# Tuning a nanobody against a Spiroplasma PvuRts1 I-like protein

The target was the PvuRts1 I-like SET and RING associated domain-containing protein from Spiroplasma.

Target sequence: MSNSLIHEILKKKEITTDDRITFRTILDVISSLFTDENNISSLTGTYKISENEQVWFPNFVLDKNREKEILNGYATYPSKDLTKIFQVDTHKTTENRIKLSQKQKNLNLVVFGKFFEKEKIGYHFLGVFVFDRFADEDCKVMVYKRISKKCMLR

Starting nanobody, numbered sequentially along the chain: QVQLQESGGGLVQAGDSLRLSCTTSGSSLSGLSVGWFRQAPGEEREFGASISWSGRTNYADSVKGRFTISRDNAKNTVYLQMNSLKAEDTAVYYCAADRGFNTDEEEVYPYWGQGTQVTVSS

Computed backbone of the complex, before any changes:
Amino acid sequence: MSNSLIHEILKKKEITTDDRITFRTILDVISSLFTDENNISSLTGTYKISENEQVWFPNFVLDKNREKEILNGYATYPSKDLTKIFQVDTHKTTENRIKLSQKQKNLNLVVFGKFFEKEKIGYHFLGVFVFDRFADEDCKVMVYKRISKKCMLR
Amino acid sequence: QVQLQESGGGLVQAGDSLRLSCTTSGSSLSGLSVGWFRQAPGEEREFGASISWSGRTNYADSVKGRFTISRDNAKNTVYLQMNSLKAEDTAVYYCAADRGFNTDEEEVYPYWGQGTQVTVSS
């Protein structure tokens, strides 16, 4: 990965899905794009940027493993056109899934998804997403939709 | 490994009815949710109808009231009864199955049939 790509992104103060940059670690994303200092205080789960904005680092299951991981009760993967993210969780009750969705209402998620396919291993910026809906009656499948291909950097 | 085979497609006139079948093999239908999707030439595949393992049904607005999905677990078959067919119903119809989700999201379904052509002429 070239530092020249990161410098161009920082100069224009935005990252887009067209930038084609790949990060190896969550730390690389945060230190490169979301802090001007070496003070990295939160590297677990989602990372709050503002009242209504967090960074999300989902691990995407391999396409060939999708059925197996769904049967094991947990899978996160994007749609083929990358406009949606599906989050399957059969370990939680419908009530707890609904409560989680309510906490995500009006929350913009800046997504850097981790791919495990050989040709694109690593974290890729996919855009800004919001929780959209449950795809099923028992609320086992959360659907997030992309609302922007770009995110402004501070 | 679940295998699905559609049948019952063909050429019909507008206003006619047609019944599609989706037969499962390699696993019992009784534990599966099944959806019907369709794809017209040059268009994205779209949801038509689905039925859960327990018999709960969902329909796309474009077919609600005209299509009826049903299941016969003893025959390992899901049916799509299509009434009052219109030219815009012309498409390849696919059945799909998963283990537990009754959903209109095609990318949740791991198992798919090969499709059957339905052509509605005026």

All structures and changes in binding described here were computed rather than measured.

## CDR3 along the target's strands

The first variant combined Thr103Ser, Glu107Asp and Val108Leu in the binder's CDR3, and it ranked worse than the starting design, which served as the reference. Originally, Thr103 hydrogen-bonded to the backbone of target Ala135, and Val108 rested on target Val141. Glu107 lay against the target's Ser79 and Phe86, with hydrogen bonds to Tyr77 and Lys80. The variant could not be placed reliably on the target, so the loss could not be traced to any one of these conservative changes.

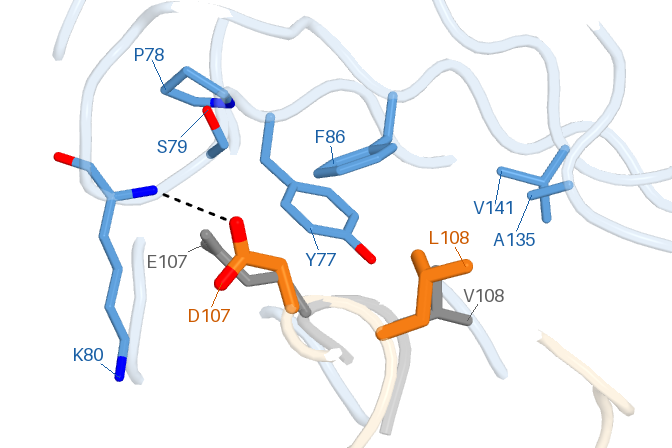
Glu107Asp and Val108Leu are shown with old side chains in gray, new ones in orange, and target residues including Tyr77, Phe86 and Val141 in blue. Throughout, dashed lines are the polar contacts of just the one model drawn; the text goes by what most predictions agree on, which may be fewer bonds.

Arg56Tyr and Asn58Arg in CDR2, together with Asp104Phe and Val108Ile, were predicted to be very damaging. In the reference, Arg56 formed salt bridges with target Glu137 and Asp138, and Asp104 formed one with target Arg133. Neutral aromatic rings cannot replace those charge pairs, a plausible cause of the drop, although no dependable complex emerged to confirm it.

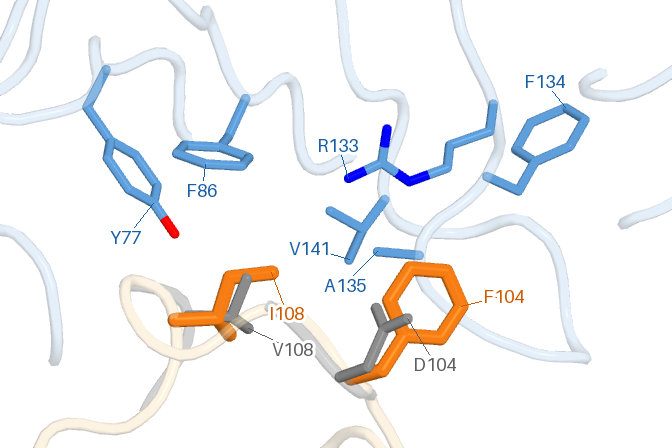
Val108Ile and Asp104Phe appear with target Phe86, Arg133, Ala135 and Val141.

The variant carrying Arg56Glu, Arg99Tyr and Phe101Tyr ranked far worse. Its binding geometry was uncertain, but a glutamate at 56 would face the acidic target residues that had paired with the arginine. Arg99 had leaned on target Leu71, while Phe101 sat among the target's Ile70, Val88, Thr90, Lys140 and Val141, where an added hydroxyl might fit poorly.

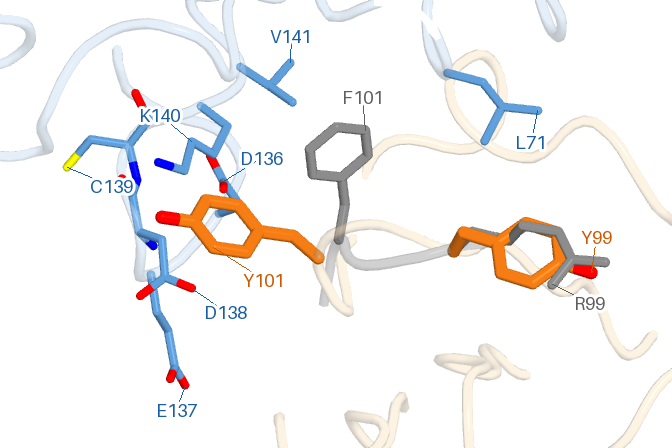
Phe101Tyr and Arg99Tyr are overlaid on the earlier design's pose, beside target Leu71, Lys140 and Val141.

For Trp53Arg, Gly100Leu, Glu107Asp and Val108Leu, the predicted effect was positive, and this variant became the reference. Where glycine had made no lasting contact, Leu100 packed against Ile70 and Leu71 of a target helix, and neighbouring Arg99 gained a salt bridge to target Glu67. Arg53 stayed out of the interface and Leu108 remained on target Val141. Asp107 still met target Ser79 and Phe86, but without the earlier hydrogen bonds.

Also lost were the Arg56 bridge to target Asp138 and the packing of Phe101 on target Lys140 and Thr103 on target Ala135. Covering the helix's hydrophobic patch may have outweighed these losses, though Gly100Leu was never tested alone.

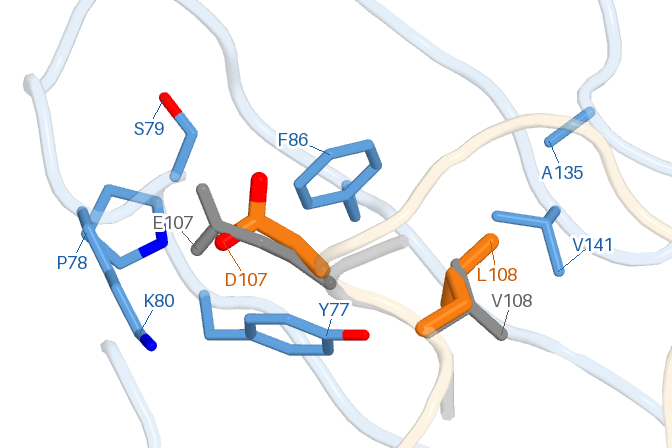
Glu107Asp and Val108Leu are drawn with target Tyr77, Ser79, Phe86 and Val141.

## CDR3 beside the target helix

Together, Phe101Tyr, Asp107Thr, Pro110Trp and Tyr111Leu were predicted to be strongly harmful. Pro110 and Tyr111 had both rested against target Glu67, with the tyrosine also making a hydrogen bond that a leucine side chain cannot offer. The variant again put a hydroxyl into the largely nonpolar site of Phe101. Without a trustworthy model of the complex, these possible costs could not be separated.

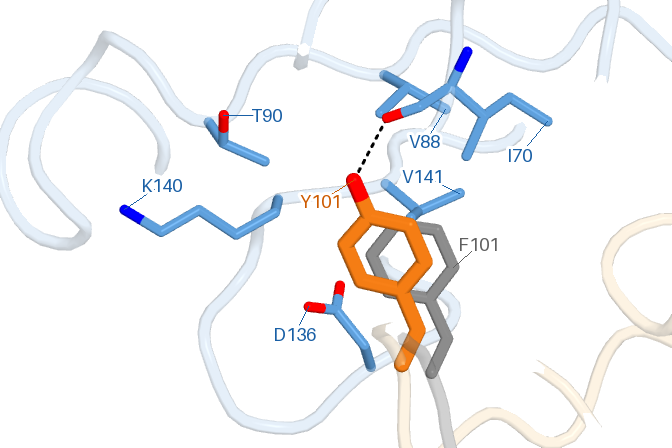
Phe101Tyr is shown among target Ile70, Val88, Thr90 and Val141.

Pro110Ala on its own ranked worse. Alanine gave up the proline's contact with target Glu67, and new packing between Leu108 and target Phe86 did not compensate. The ring probably supplied a small contact surface and may also have restrained the end of the loop.

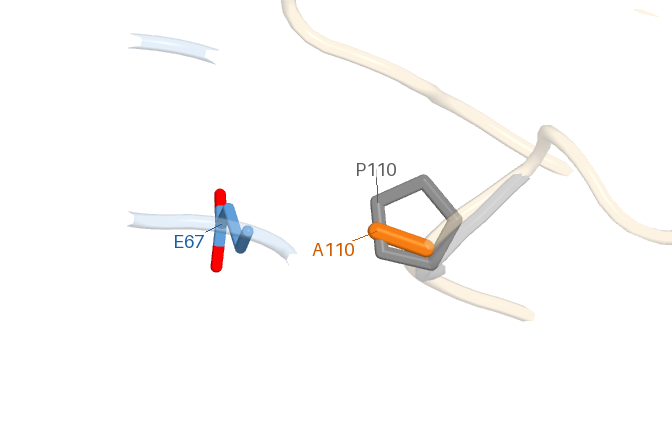
Pro110Ala is shown with target Glu67.

Asn102Arg, Glu105Arg, Asp107Glu and Tyr111Asp had a large negative predicted effect. No reliable pose was found, but the reference suggested trouble with charge. Glu105 had bridged to target Lys84 and Arg133, which would repel an arginine, and an aspartate at 111 would confront target Glu67 with another acid. Asn102 had only grazed the target, so it had little contact to lose.

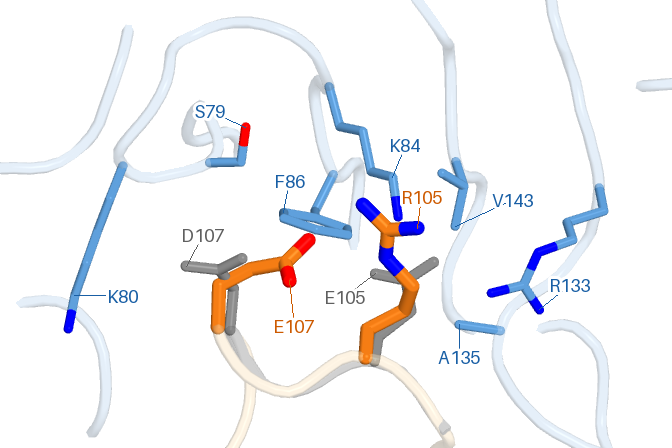
Glu105Arg and Asp107Glu are superimposed on the earlier design's pose, with target Ser79, Lys84, Phe86 and Arg133.

## CDR1, CDR2 and the contact at target Glu67

Leu29Ile and Gly31Arg in CDR1, with Asn58Arg in CDR2, were predicted to be helpful, and all were carried forward. Positions 29 and 31 made no persistent target contact before or after. Arg58 came just within reach of the target's Ala135, Asp136 and Glu137. Extra positive charge near that acidic loop may have helped, but such light contact did not really explain the gain.

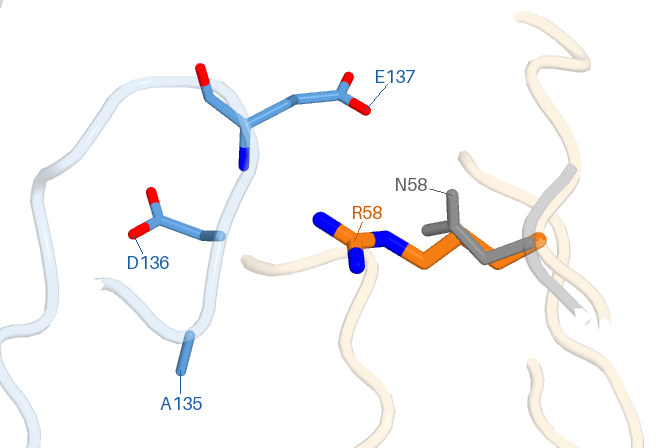
Asn58Arg appears with target Ala135, Asp136 and Glu137.

The single change Pro110Arg ranked far worse than this new reference. Arg110 did form a salt bridge with target Glu67, and Leu108 picked up packing on target Tyr77 and Phe86. However, Phe101 lost contact with target Thr90 and Asp136, and Glu105 stopped packing against target Arg133. Replacing the proline with a long side chain seemed to shift CDR3, gaining a peripheral charge pair at the expense of the central fit.

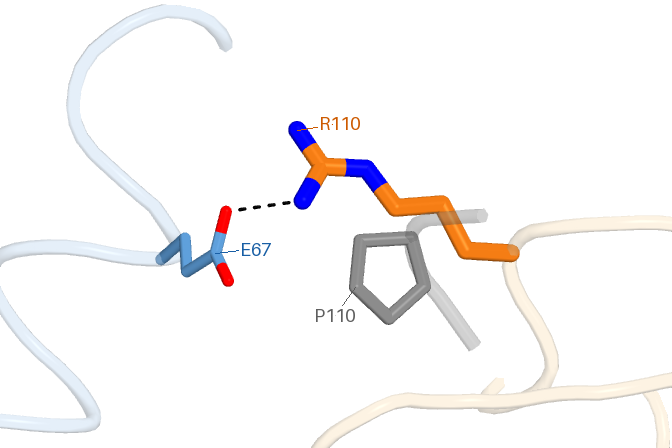
Pro110Arg is drawn beside target Glu67.

Ser28Pro was predicted to be harmless, ranking about level with the reference, and was not kept. Neither residue engaged the target, and this part of CDR1 apparently accepted a stiffer backbone.

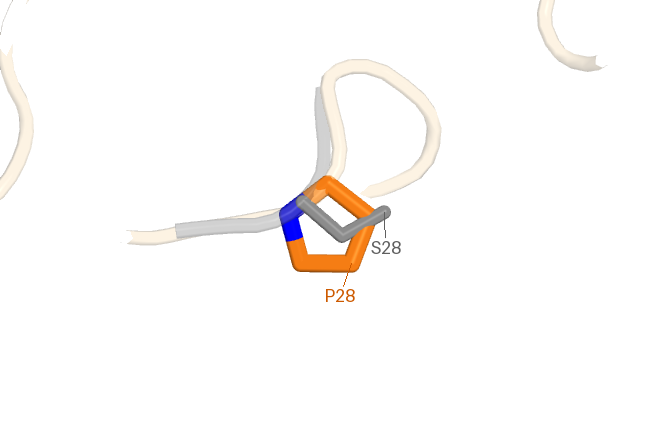
Ser28Pro is shown with no target residue near enough to draw.

Combining Arg58Trp, Leu100Tyr and Pro110Arg was predicted to be very damaging. Trp58 lay on target Ala135, and Tyr100 covered target Ile70 and Leu71 as leucine had. Arg110 again paired with target Glu67, accompanied by the same losses at Phe101 and Glu105. Since Pro110Arg alone had produced that pattern, it was the likely cause, and the two aromatic changes could not be judged.

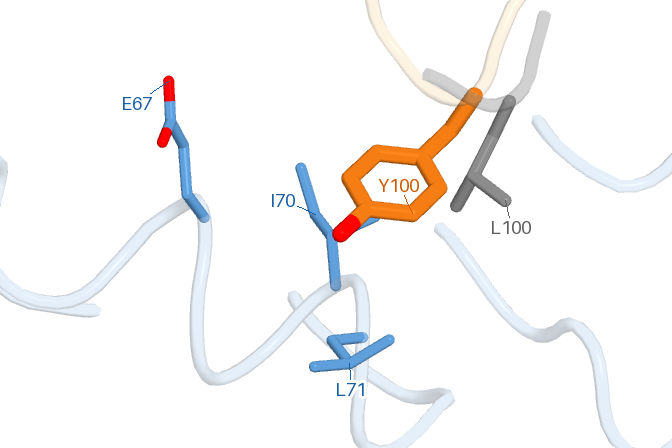
Leu100Tyr appears with target Glu67, Ile70 and Leu71.

## Binder positions behind the contact surface

A variant with the reversion Arg31Gly, plus Ser33Asn and Arg53Ser, ranked worse. None of these positions held a stable target contact in either form. Even so, target Glu67 lost its salt bridge with Arg99 and its packing with Tyr111, while Leu108 gained contact with target Tyr77. The changes may have altered the support for CDR3, or removing two arginines may have reduced attraction to the site's acidic residues.

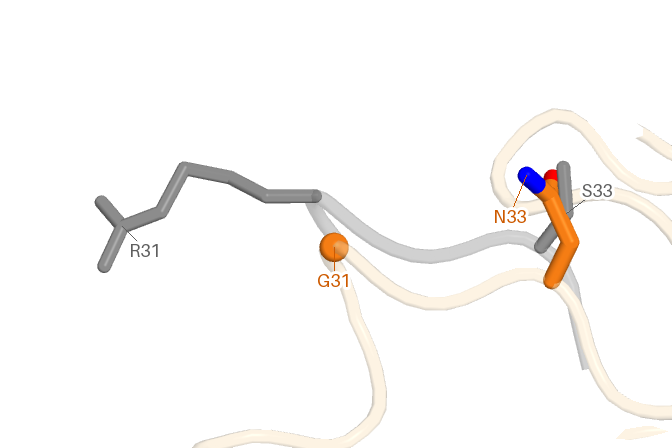
Arg31Gly and Ser33Asn are shown with no target residue within drawing distance.

Asp98Asn alone was predicted to be advantageous and entered the reference. Neither side chain made steady contact with the target, so direct contacts offered no explanation. Swapping a carboxylate for an amide preserves size while removing negative charge, which could have improved the wider electrostatics or the conformation at the base of CDR3.

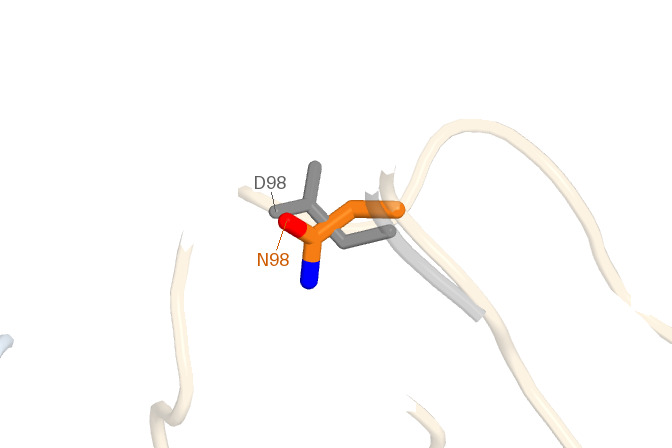
Asp98Asn is shown without target residues, none being close enough to include.

## CDR3 between the helix and the acidic loop

With Arg56His, Asn102His, Asp107Thr and Tyr111Arg, the predicted effect was negative. In the reference, target Glu137 received a salt bridge from Arg56 and, by now, a hydrogen bond from Asn102. His56 only brushed it, and His102 merely packed against it. Thr107 hydrogen-bonded to and packed against target Tyr77 but left Ser79 and Phe86.

Arg111 formed a salt bridge to target Glu67, while Arg99 lost both its own bridge there and its contact with target Leu71. Glu105 also lost packing on target Lys84. The new charge pair thus appeared only to replace an existing one as polar contacts elsewhere disappeared.

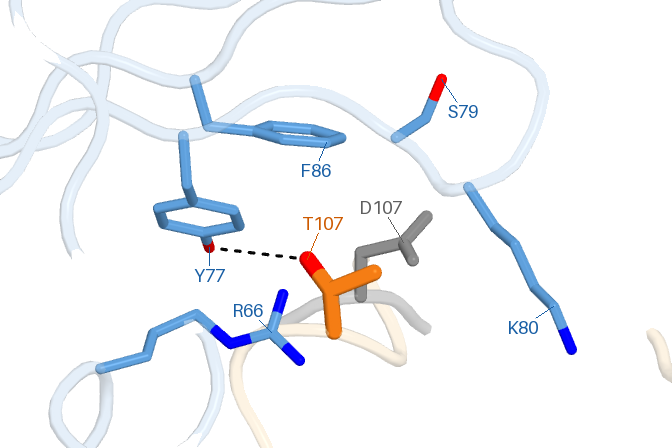
Asp107Thr is drawn with target Arg66, Tyr77, Ser79 and Phe86.

Ser28Pro, Ser33Asn, Leu100Gln and Pro110Asp together ranked worse. The CDR1 positions remained out of contact, and Gln100 still reached target Ile70 and Leu71, though an amide is a less natural partner for them. Asp110 put a negative charge close to target Glu67, and that repulsion probably contributed. Arg99 lost its packing on target Leu71 and Tyr111 its packing on Glu67. The backbone hydrogen bond from Asp107 to target Tyr77, which the reference had regained, also broke.

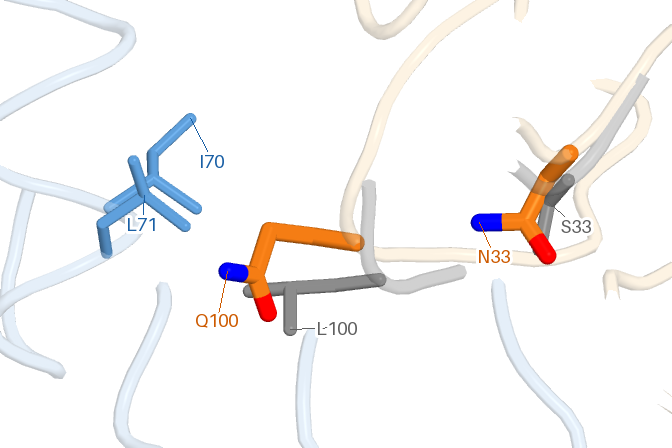
Leu100Gln and Ser33Asn appear with target Ile70 and Leu71.

Asn102Arg, Asp104Trp and Tyr111Arg were predicted to be severely harmful. The original side chains had made a hydrogen bond to target Glu137, a salt bridge to Arg133 and a hydrogen bond to Glu67, respectively. This variant had no convincing placement on the target. As with Asp104Phe, exchanging the acid for a bulky aromatic was a reasonable suspect, but both came with other changes.

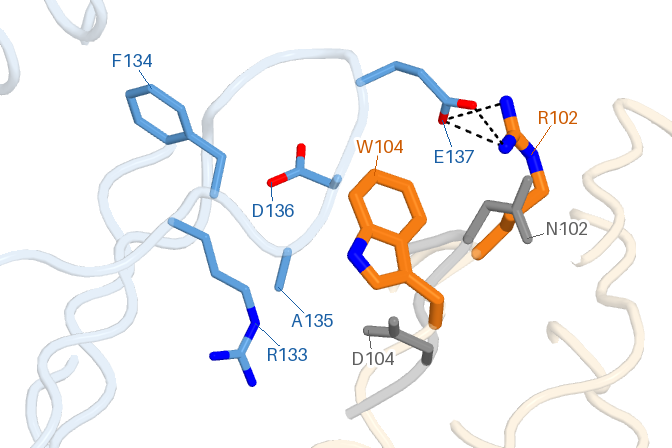
Asp104Trp and Asn102Arg are shown along the target stretch from Arg133 to Glu137.

Thr103Val by itself ranked far worse. Valine has nearly the shape of threonine but lacks the hydroxyl, and the hydrogen bond from position 103 to the backbone of target Ala135 vanished. Val103 instead packed against target Ala135 and Asp136, while Phe101 lost contact with Asp136. Arg58 and the backbone of Asp104 found hydrogen bonds to the Ala135 backbone, and Arg58 met target Glu137, yet these did not make up the difference. The threonine probably helped hold CDR3 in register.

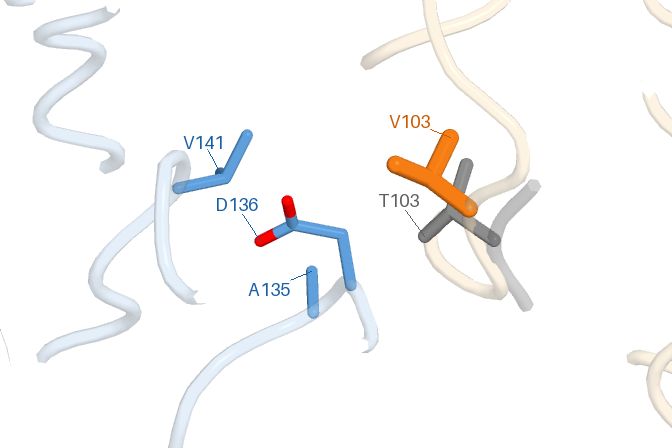
Thr103Val is drawn with target Ala135, Asp136 and Val141.

## The interface as a whole

The best design was the reference established by Asp98Asn, which also carried Leu29Ile, Gly31Arg, Trp53Arg, Asn58Arg, Gly100Leu, Glu107Asp and Val108Leu. It ranked far better than the start, and its interface was predicted with confidence.

Final sequence: QVQLQESGGGLVQAGDSLRLSCTTSGSSISRLSVGWFRQAPGEEREFGASISRSGRTRYADSVKGRFTISRDNAKNTVYLQMNSLKAEDTAVYYCAANRLFNTDEEDLYPYWGQGTQVTVSS

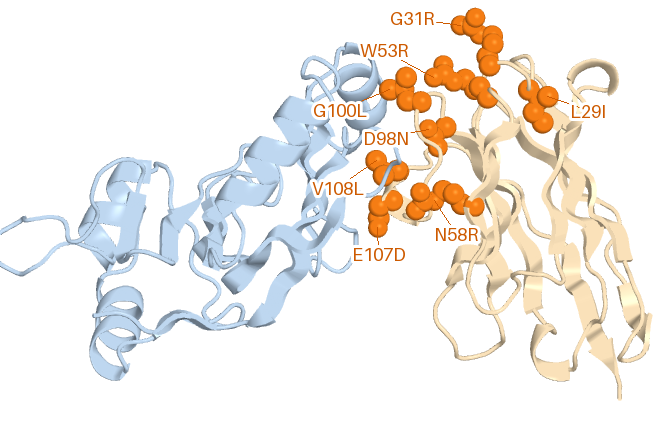
The whole final complex shows the target in pale blue and the binder in pale orange, with side chains that differ from the start as orange spheres.

The predictions favored an interface carried by CDR3, with a hydrophobic centre. That meant leucine at 100 on target Ile70 and Leu71, phenylalanine at 101 among Ile70, Val88, Thr90 and Val141, and an aliphatic residue at 108 on Val141. Single changes gave the clearest support to Thr103, bonded to the target's Ala135 backbone, and Pro110, resting on Glu67.

Around that centre, the favored design matched charges and hydrogen bonds. Asp104 and Glu105 paired with target Arg133, and Glu105 also with Lys84. Arg56 and Asn102 held target Glu137, Arg99 and Tyr111 held Glu67, and Asp107 lay along Tyr77, Ser79 and Phe86. Neutral Asn98 was preferred to aspartate. Peripheral arginines accompanied gains, although they were never isolated and Arg58 ended up near the like charge of target Arg133.

The predictions argued against removing the hydroxyl at 103 or replacing Pro110, even to gain a salt bridge. Less directly, since these changes came in combinations, they disfavored charge reversal at 56 or 105, aromatics at 104, tyrosine at 101 and acids facing target Glu67.